Engineer: The target is a HepT-like domain-containing protein from Anaerolineales: MTGNPHALAARISRHLHDVEQVVHHSEEVNREAIKRDDKIYFEALALNLHSFYLGVERIFEDIARTIDQEIPAGSDWHRLLLQQMASDMPPVRPAIISETTYHCLDEFRRFRHVIRHGYTTHLKIKSVKELATSLHDCFTAVHQDLNNFIEFLHQLAND

The starting design is a 65-residue minibinder: MNRELFRRVQEAVRRGDYDEALRLLAELRRAIMSNSESSPEARERAARAVERFAEEVRRLRRAAQ

Predicted structure:
């Protein structure tokens, strides 16, 4: 085991709290978007959904850098990093996320490209609505998986 | 010590000794569940991570056969 497991656990916990705040805000924006049926609110929601994935991805990058000492590179690095967290090469640690969590996060990862075209209107609204519906459950799954890993790290840091 | 047990798991996996890795993971899980300095919830969460790791090692063992 390389790196300081106590320090990593603390960073994951702090960043996970930040992601939780993004999720809370996104749920508020989603309620307004549905109530008003207004494309401007769906555009704001789309940006929030993107922020959710970036926040989770930052945590995964830290784990890859700190424990695996191997971060994917190249044009496909987002997909490879997510795969690395779910189950990968000769394991040096438990898989960070379950297969269920992988599949929900993969939907947000693929949507990342769609978000970059925020003013292309009606196709994105359907995708935004679908992702917004799954946001709470996906966050709950990743939150549970990351807290399991945090407590595993605490057990290793214990002298 | 849990850290030392985990290091031994990693070494066993790297050399393809999956039976040893699984034996050590079972030992690690027992040590975690016996750690009275942790709350019951914290012990359960850590144990779930270890169980996930054990499932991965079992999959590797099956693939190697």
């Amino acid at each position: 085991m390389t790196g300081n497991p106590h320090a990593l656990a603390a960073r994951i916990s702090r960043h996970l709290h930040d992601v939780e705040q993004v999720v809370h805000h996104s749920e508020e924006v989603n309620r307004e978007a549905i109530k008003r049926d207004d494309k401007i609110y769906f555009e704001a929601l789309a940006l929030n959904l993107h922020s959710f994935y970036l926040g989770v991805e930052r945590i995964f990058e830290d784990i890859a850098r700190t424990i695996d000492q191997e971060i994917p590179a190249g044009s496909d690095w987002h997909r490879l990093l997510l795969q690395q967290m779910a189950s990968d090469m000769p394991p040096v640690r438990p898989a960070i996320i379950s297969e269920t969590t992988y599949h929900c996060l993969d939907e947000f990862r693929r949507f990342r490209h769609v978000i970059r075209h925020g003013y292309t209107t009606h196709l994105k609204i359907k995708s935004v609505k679908e992702l917004a519906t799954s946001l709470h459950d996906c966050f709950t799954a990743v939150h549970q998986d990351l807290n399991n890993f945090i407590e595993f790290l605490h057990q290793l840091a214990n002298d | 010590m849990n850290r030392e047990l985990f290091r031994r798991v990693q070494e066993a996996v790297r050399r393809g000794d999956y039976d040893e890795a699984l034996r050590l993971l079972a030992e690690l899980r027992r040590a975690i569940m016996s750690n009275s300095e942790s709350s019951p919830e914290a012990r359960e969460r850590a144990a779930r991570a270890v169980e996930r790791f054990a499932e991965e090692v079992r999959r590797l063992r099956r693939a190697a056969q």

How does it sit?

Analyst: All structures and binding changes here are computed, not measured. The binder's first and third helices cover the target's Pro91 to Ser98 loop and its helix around Phe152. Binder Phe6, Ala49, Val50 and Phe53 form a nonpolar center, flanked by polar links to target Asp145 and Gln155. This design is our initial reference.

Engineer: What does Arg3Lys + Arg52Leu do to the binder?

Analyst: The predicted effect is strongly negative. Binder Arg3 originally hydrogen-bonds to target Gly3, while Arg52 bonds to the target loop's backbone and pairs with its Asp145. The mutant sits differently, with Leu52 against target Val22 and His25. Neither replacement can be blamed alone.

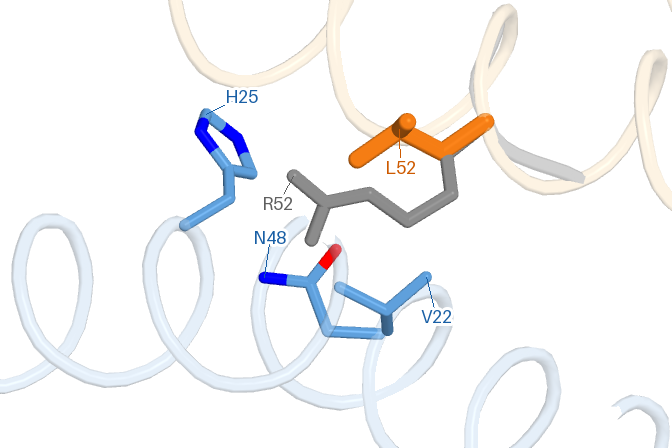
Arg52Leu with the old binder overlaid on the new pose: old side chain gray, new orange, and target Val22, His25 and Asn48 blue. Here and below, any dashes link polar atoms that lie close in one sampled model; the description keeps to bonds found in a majority of the models.

Engineer: And Phe6Met + Asn35Asp + Phe53Tyr + Glu56Ile?

Analyst: This mutant is predicted to bind far worse, and cannot be placed reliably. In the reference, both phenylalanines rest on target Arg93 and Pro94, while Asn35 and Glu56 hydrogen-bond to target Gln155 and Ala95, respectively. Disturbing the center and edges together may be too much.

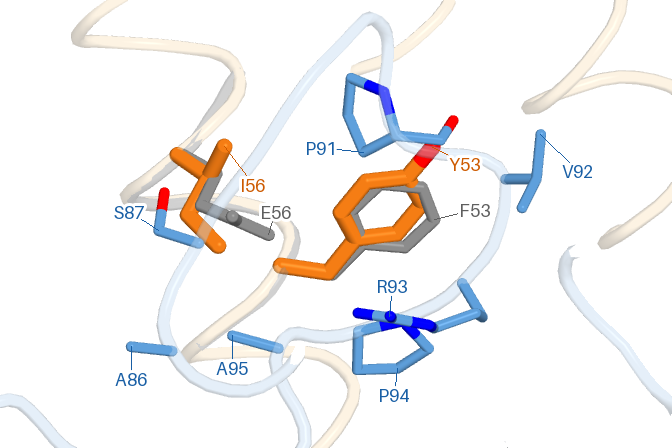
Glu56Ile and Phe53Tyr overlaid on the reference pose, with target Pro91 through Ala95.

Engineer: What about Phe6Leu + Gln10Gly + Val13Ser + Ile32Val?

Analyst: It is expected to be a much weaker binder, with no dependable placement. Every replacement shortens a contacting side chain, including those against target Pro91, Val92 and Gln155. Glycine may also loosen the binder's first helix.

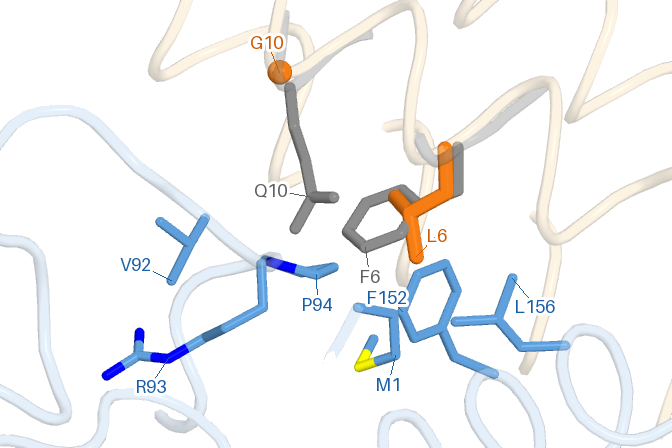
Phe6Leu and Gln10Gly on the reference pose, with target Val92, Pro94, Phe152 and Leu156.

Engineer: How does Ser38Ala + Arg52Glu fare?

Analyst: It is predicted to destabilize the complex greatly, leaving the arrangement uncertain. Alanine lacks the hydroxyl that bonds to target Gln155, and glutamate reverses the charge facing target Asp145. Their separate costs are unknown.

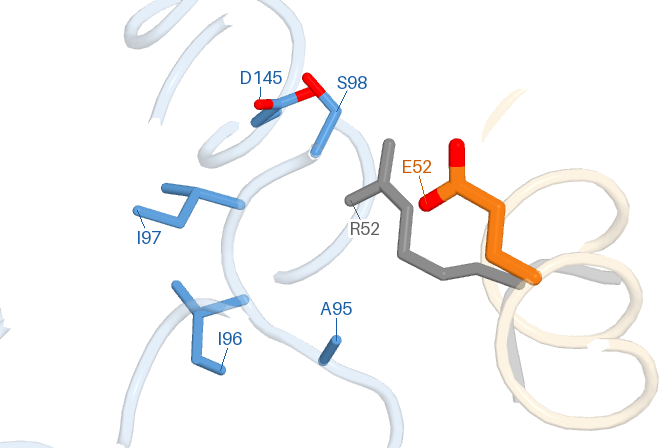
Arg52Glu on the reference pose, with target Ala95, Ile96, Ser98 and Asp145.

Engineer: And Phe6Glu + Val50Thr?

Analyst: The predicted effect is sharply negative, and no clear binding mode emerges. Both original side chains touch target Phe152, so the likely problem is burying a charge and a hydroxyl against a nonpolar surface.

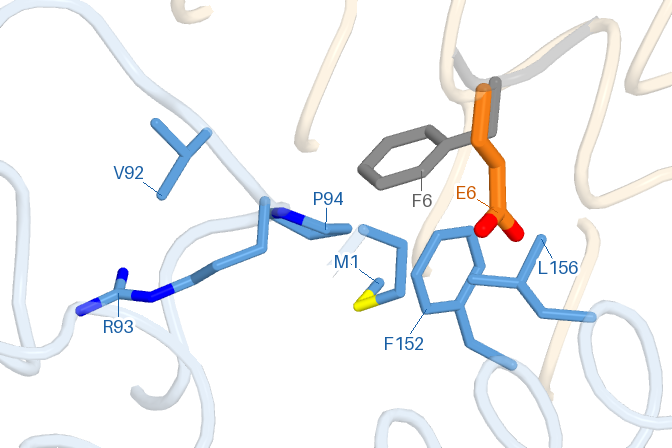
Phe6Glu on the reference pose, with target Met1, Pro94, Phe152 and Leu156.

Engineer: What happens with Phe6Trp + Ala42Pro?

Analyst: This one is predicted to bind much worse, without a trustworthy placement. Tryptophan may crowd the space beside target Phe152 and Leu156, and proline may distort the binder's third helix opposite target Glu151. The starting design remains the reference.

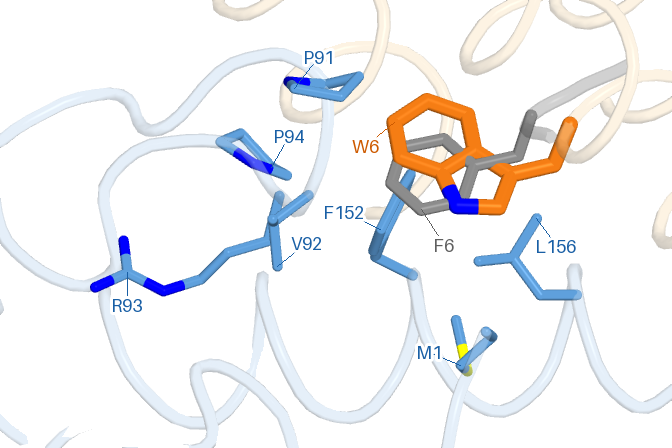
Phe6Trp with target Met1, Arg93, Pro94, Phe152 and Leu156.

Engineer: What about Met1Ser + Phe53Trp?

Analyst: The pair is predicted to stabilize the complex, and becomes the reference. Binder Trp53 keeps phenylalanine's contacts with target Pro91, Arg93 and Pro94, adds Val92 and Phe152, and hydrogen-bonds to the Pro91 backbone. Binder Ser1 settles against target Asp159, which methionine only grazes, while binder Asn2 loses a hydrogen bond to target Gln155. The larger ring plausibly helps by spanning loop and helix, though its contribution is not isolated.

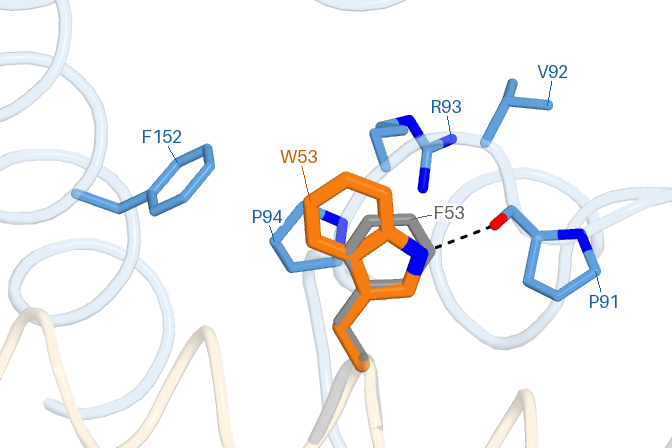
Phe53Trp with target Pro91 through Pro94 and Phe152.

Engineer: And Phe6Leu + Ala42Lys + Ala49Phe + Glu56Met?

Analyst: This mutant is expected to be a stronger binder, and all four replacements carry forward into the reference. Binder Phe49 reaches beyond target Pro94 and Phe152 to Ile96 and Phe149. Binder Met56 trades glutamate's backbone hydrogen bond for packing along target Asp88, Pro90, Arg93 and Pro94. Leu6 retains target Phe152 and Leu156, and Lys42 stays against target Glu151.

Fuller nonpolar packing probably outweighs the losses, which include binder Trp53's hydrogen bond. Leucine at position 6 is evidently acceptable here, despite appearing in an earlier unfavorable combination.

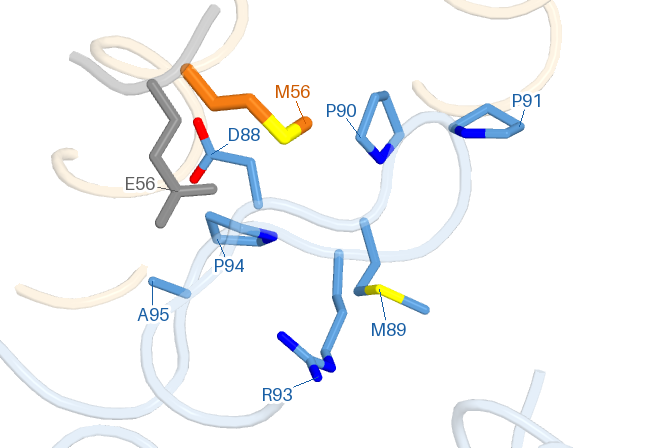
Glu56Met with target Asp88, Pro90, Arg93, Pro94 and Ala95.

Engineer: How does Arg52Asp + Trp53Tyr compare?

Analyst: Predicted binding is about the same, so the reference stays. Binder Asp52 still touches target Pro94 but loses the Asp145 salt bridge and Ala95 hydrogen bond. Tyr53 gives up target Phe152 and bonds to the backbone of target Pro91 and Val92. Either the new bonds compensate, or arginine's links matter little in this setting.

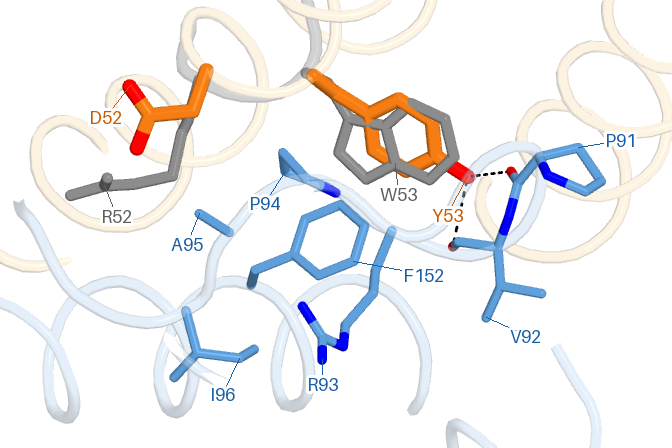
Trp53Tyr and Arg52Asp with target Pro91 through Ile96 and Phe152.

Engineer: What about Arg48His + Leu60Tyr?

Analyst: The predicted effect is neutral, and neither is kept. Binder His48 adds a hydrogen bond to target Asn148, and Tyr60 extends from target Pro90 to Asp88, while binder Ser1 leaves target Asp159. These peripheral changes seem to offer no net benefit.

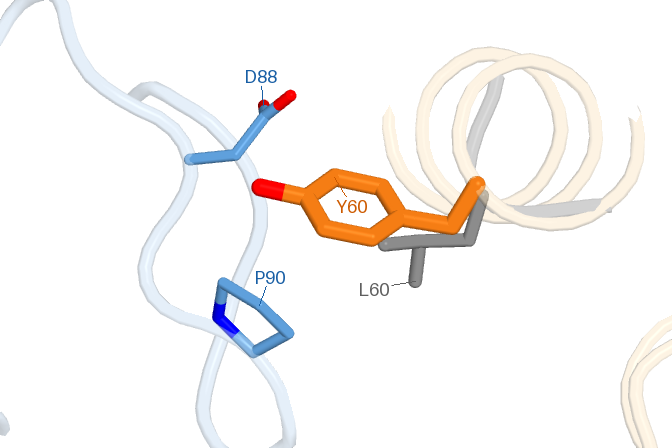
Leu60Tyr with target Asp88 and Pro90.

Engineer: And Ser34Ala + Lys42Ser + Arg45Ala + Trp53Phe?

Analyst: It is predicted to bind about as well, leaving the reference in place. Binder position 34 has no lasting contact either way. Ser42 gains a hydrogen bond to target Glu151, Ala45 loses target Asn147 and Asn148, and Phe53 holds the loop without reaching target Phe152. Tryptophan thus appears dispensable in this combination.

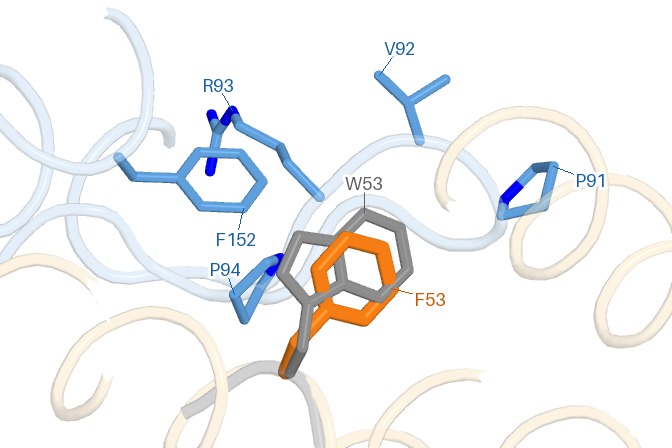
Trp53Phe with target Pro91 through Pro94 and Phe152.

Engineer: What does Lys42Arg + Ala46Gln do?

Analyst: It is predicted to destabilize the complex, and is set aside. Binder Arg42 gains a salt bridge to target Glu151, and Gln46 bonds to that residue's backbone. However, binder Asn2 and Asn35 lose their hydrogen bonds to target Gln155. Gln46 now touches that glutamine and may displace its partners, so a local gain can carry a cost elsewhere.

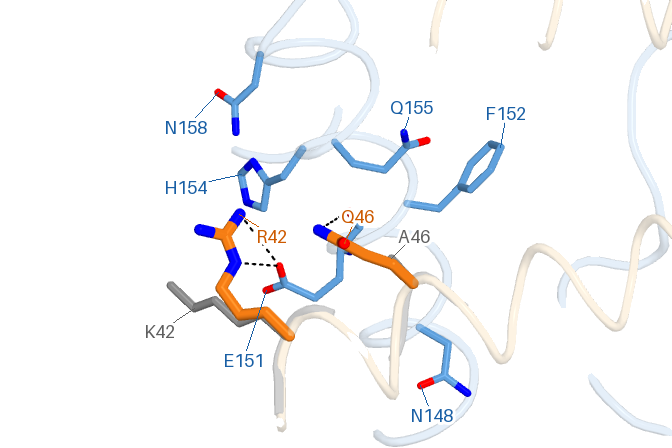
Ala46Gln and Lys42Arg with target Glu151, Phe152 and Gln155.

Engineer: How about Leu28Pro + Arg52Asp?

Analyst: A far weaker binder is expected, with no reliable docking arrangement. Binder Leu28 only brushes target Phe152, but it lies within the second helix, which proline could break. Since Asp52 is tolerated alongside Tyr53, proline is the likelier culprit, although losing arginine's bonds may contribute here.

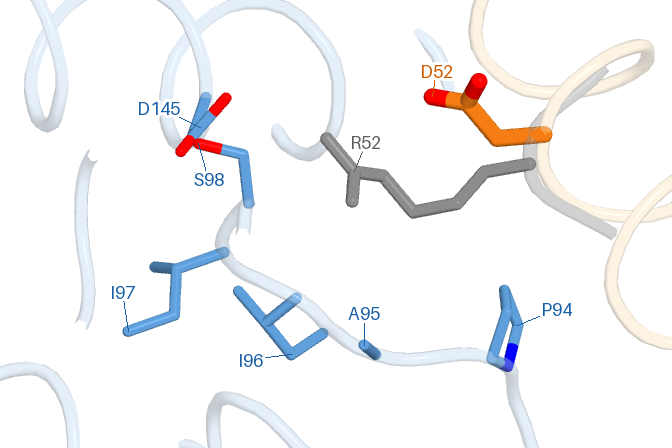
Arg52Asp on the reference pose, with target Pro94 through Ser98 and Asp145.

Engineer: And Ser1Glu + Lys42Arg + Ala46Phe + Arg52Met?

Analyst: The predicted effect is large and negative. Binder Met52 lies against the target loop but loses the bonds to its Ala95 and to target Asp145. Glu1 scarcely meets target Asp159, perhaps through charge repulsion. Arg42 pairs with target Glu151, while Phe46 presses on target Phe152 and Gln155, and binder Asn2's contacts shift. Bulk at position 46 is again a suspect, though both enlargements come with Arg42.

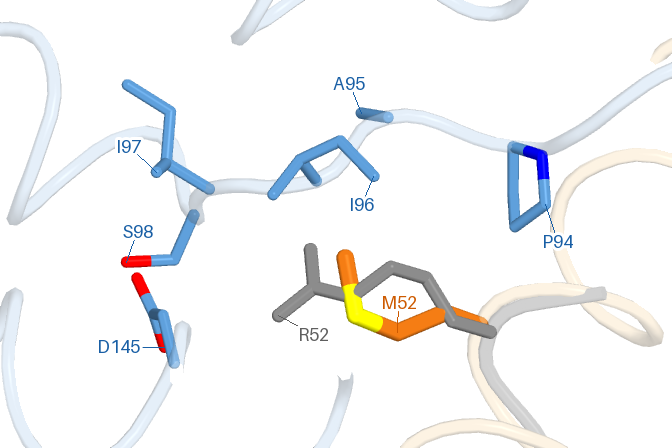
Arg52Met with target Pro94 through Ser98 and Asp145.

Engineer: What happens with Leu28Phe + Lys42Met?

Analyst: Predicted stability is essentially unchanged, so the reference holds. Binder Phe28 reaches target Phe152 and Leu156, and Met42 rests on target Glu151 as lysine does. Binder Arg52 loses its hydrogen bond to target Ala95, possibly offsetting the extra packing.

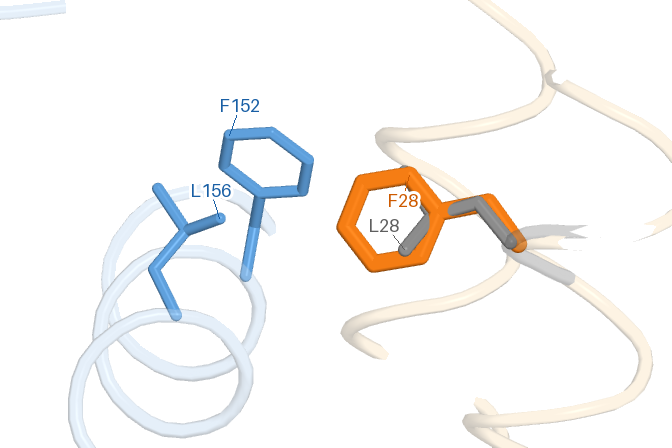
Leu28Phe with target Phe152 and Leu156.

Engineer: And Lys42Tyr + Phe49Val + Arg52Pro + Arg59Ser?

Analyst: This mutant is predicted to bind far worse. Binder Tyr42 keeps target Glu151, but Val49 no longer reaches target Pro94, Ile96 or Phe149. Pro52 and Ser59 lose the salt bridges to target Asp145 and Asp88, respectively. Thinner central packing, lost charge pairs and a proline within the third helix could all contribute.

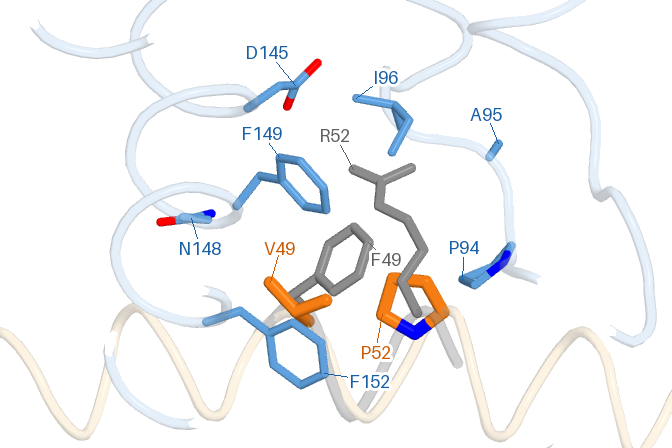
Phe49Val and Arg52Pro with target Pro94, Ile96, Asp145, Phe149 and Phe152.

Engineer: Which design comes out best overall?

Analyst: The one carrying Met1Ser + Phe6Leu + Ala42Lys + Ala49Phe + Phe53Trp + Glu56Met, which is predicted to bind far better than the start, through a confidently modelled interface.

Its sequence is: SNRELLRRVQEAVRRGDYDEALRLLAELRRAIMSNSESSPEKRERAARFVERWAEMVRRLRRAAQ

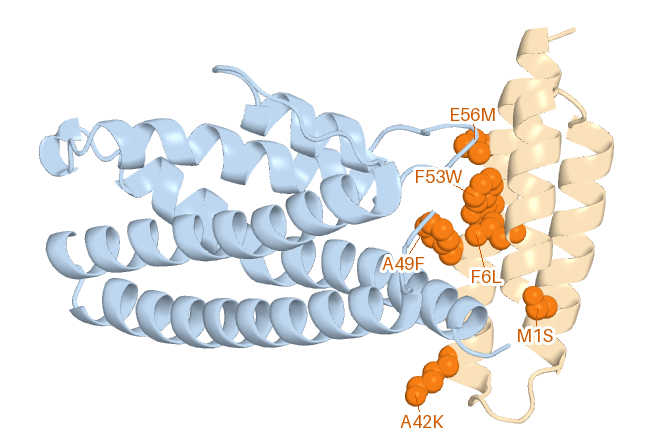
The whole final complex, target pale blue and binder pale orange, with side chains that differ from the start as orange spheres.

Engineer: So what does this target want from a binder?

Analyst: The predictions favor broad nonpolar coverage of the target's proline-rich loop and the helix face around its Phe152. On the binder, that means a large hydrophobic side chain such as phenylalanine at 49, an aromatic ring at 53, methionine at 56, and nonpolar support at 6 and 50. Tryptophan spans loop and helix from position 53, but tyrosine and phenylalanine also serve in some combinations. Because the replacements come in groups, these individual preferences are inferences.

Around that center, the favored design keeps binder Asn2, Asn35 and Ser38 hydrogen-bonded to target Gln155, and pairs Arg52 and Arg59 with target Asp145 and Asp88. Arginine is the safest choice at 52, though not indispensable. Binder position 42 accepts varied side chains, and extra contacts from 28, 48 or 60 bring no evident gain. The predictions argue against proline or glycine within the helices, charge at 6, and bulky side chains at 46, where alanine leaves room for the surrounding hydrogen bonds.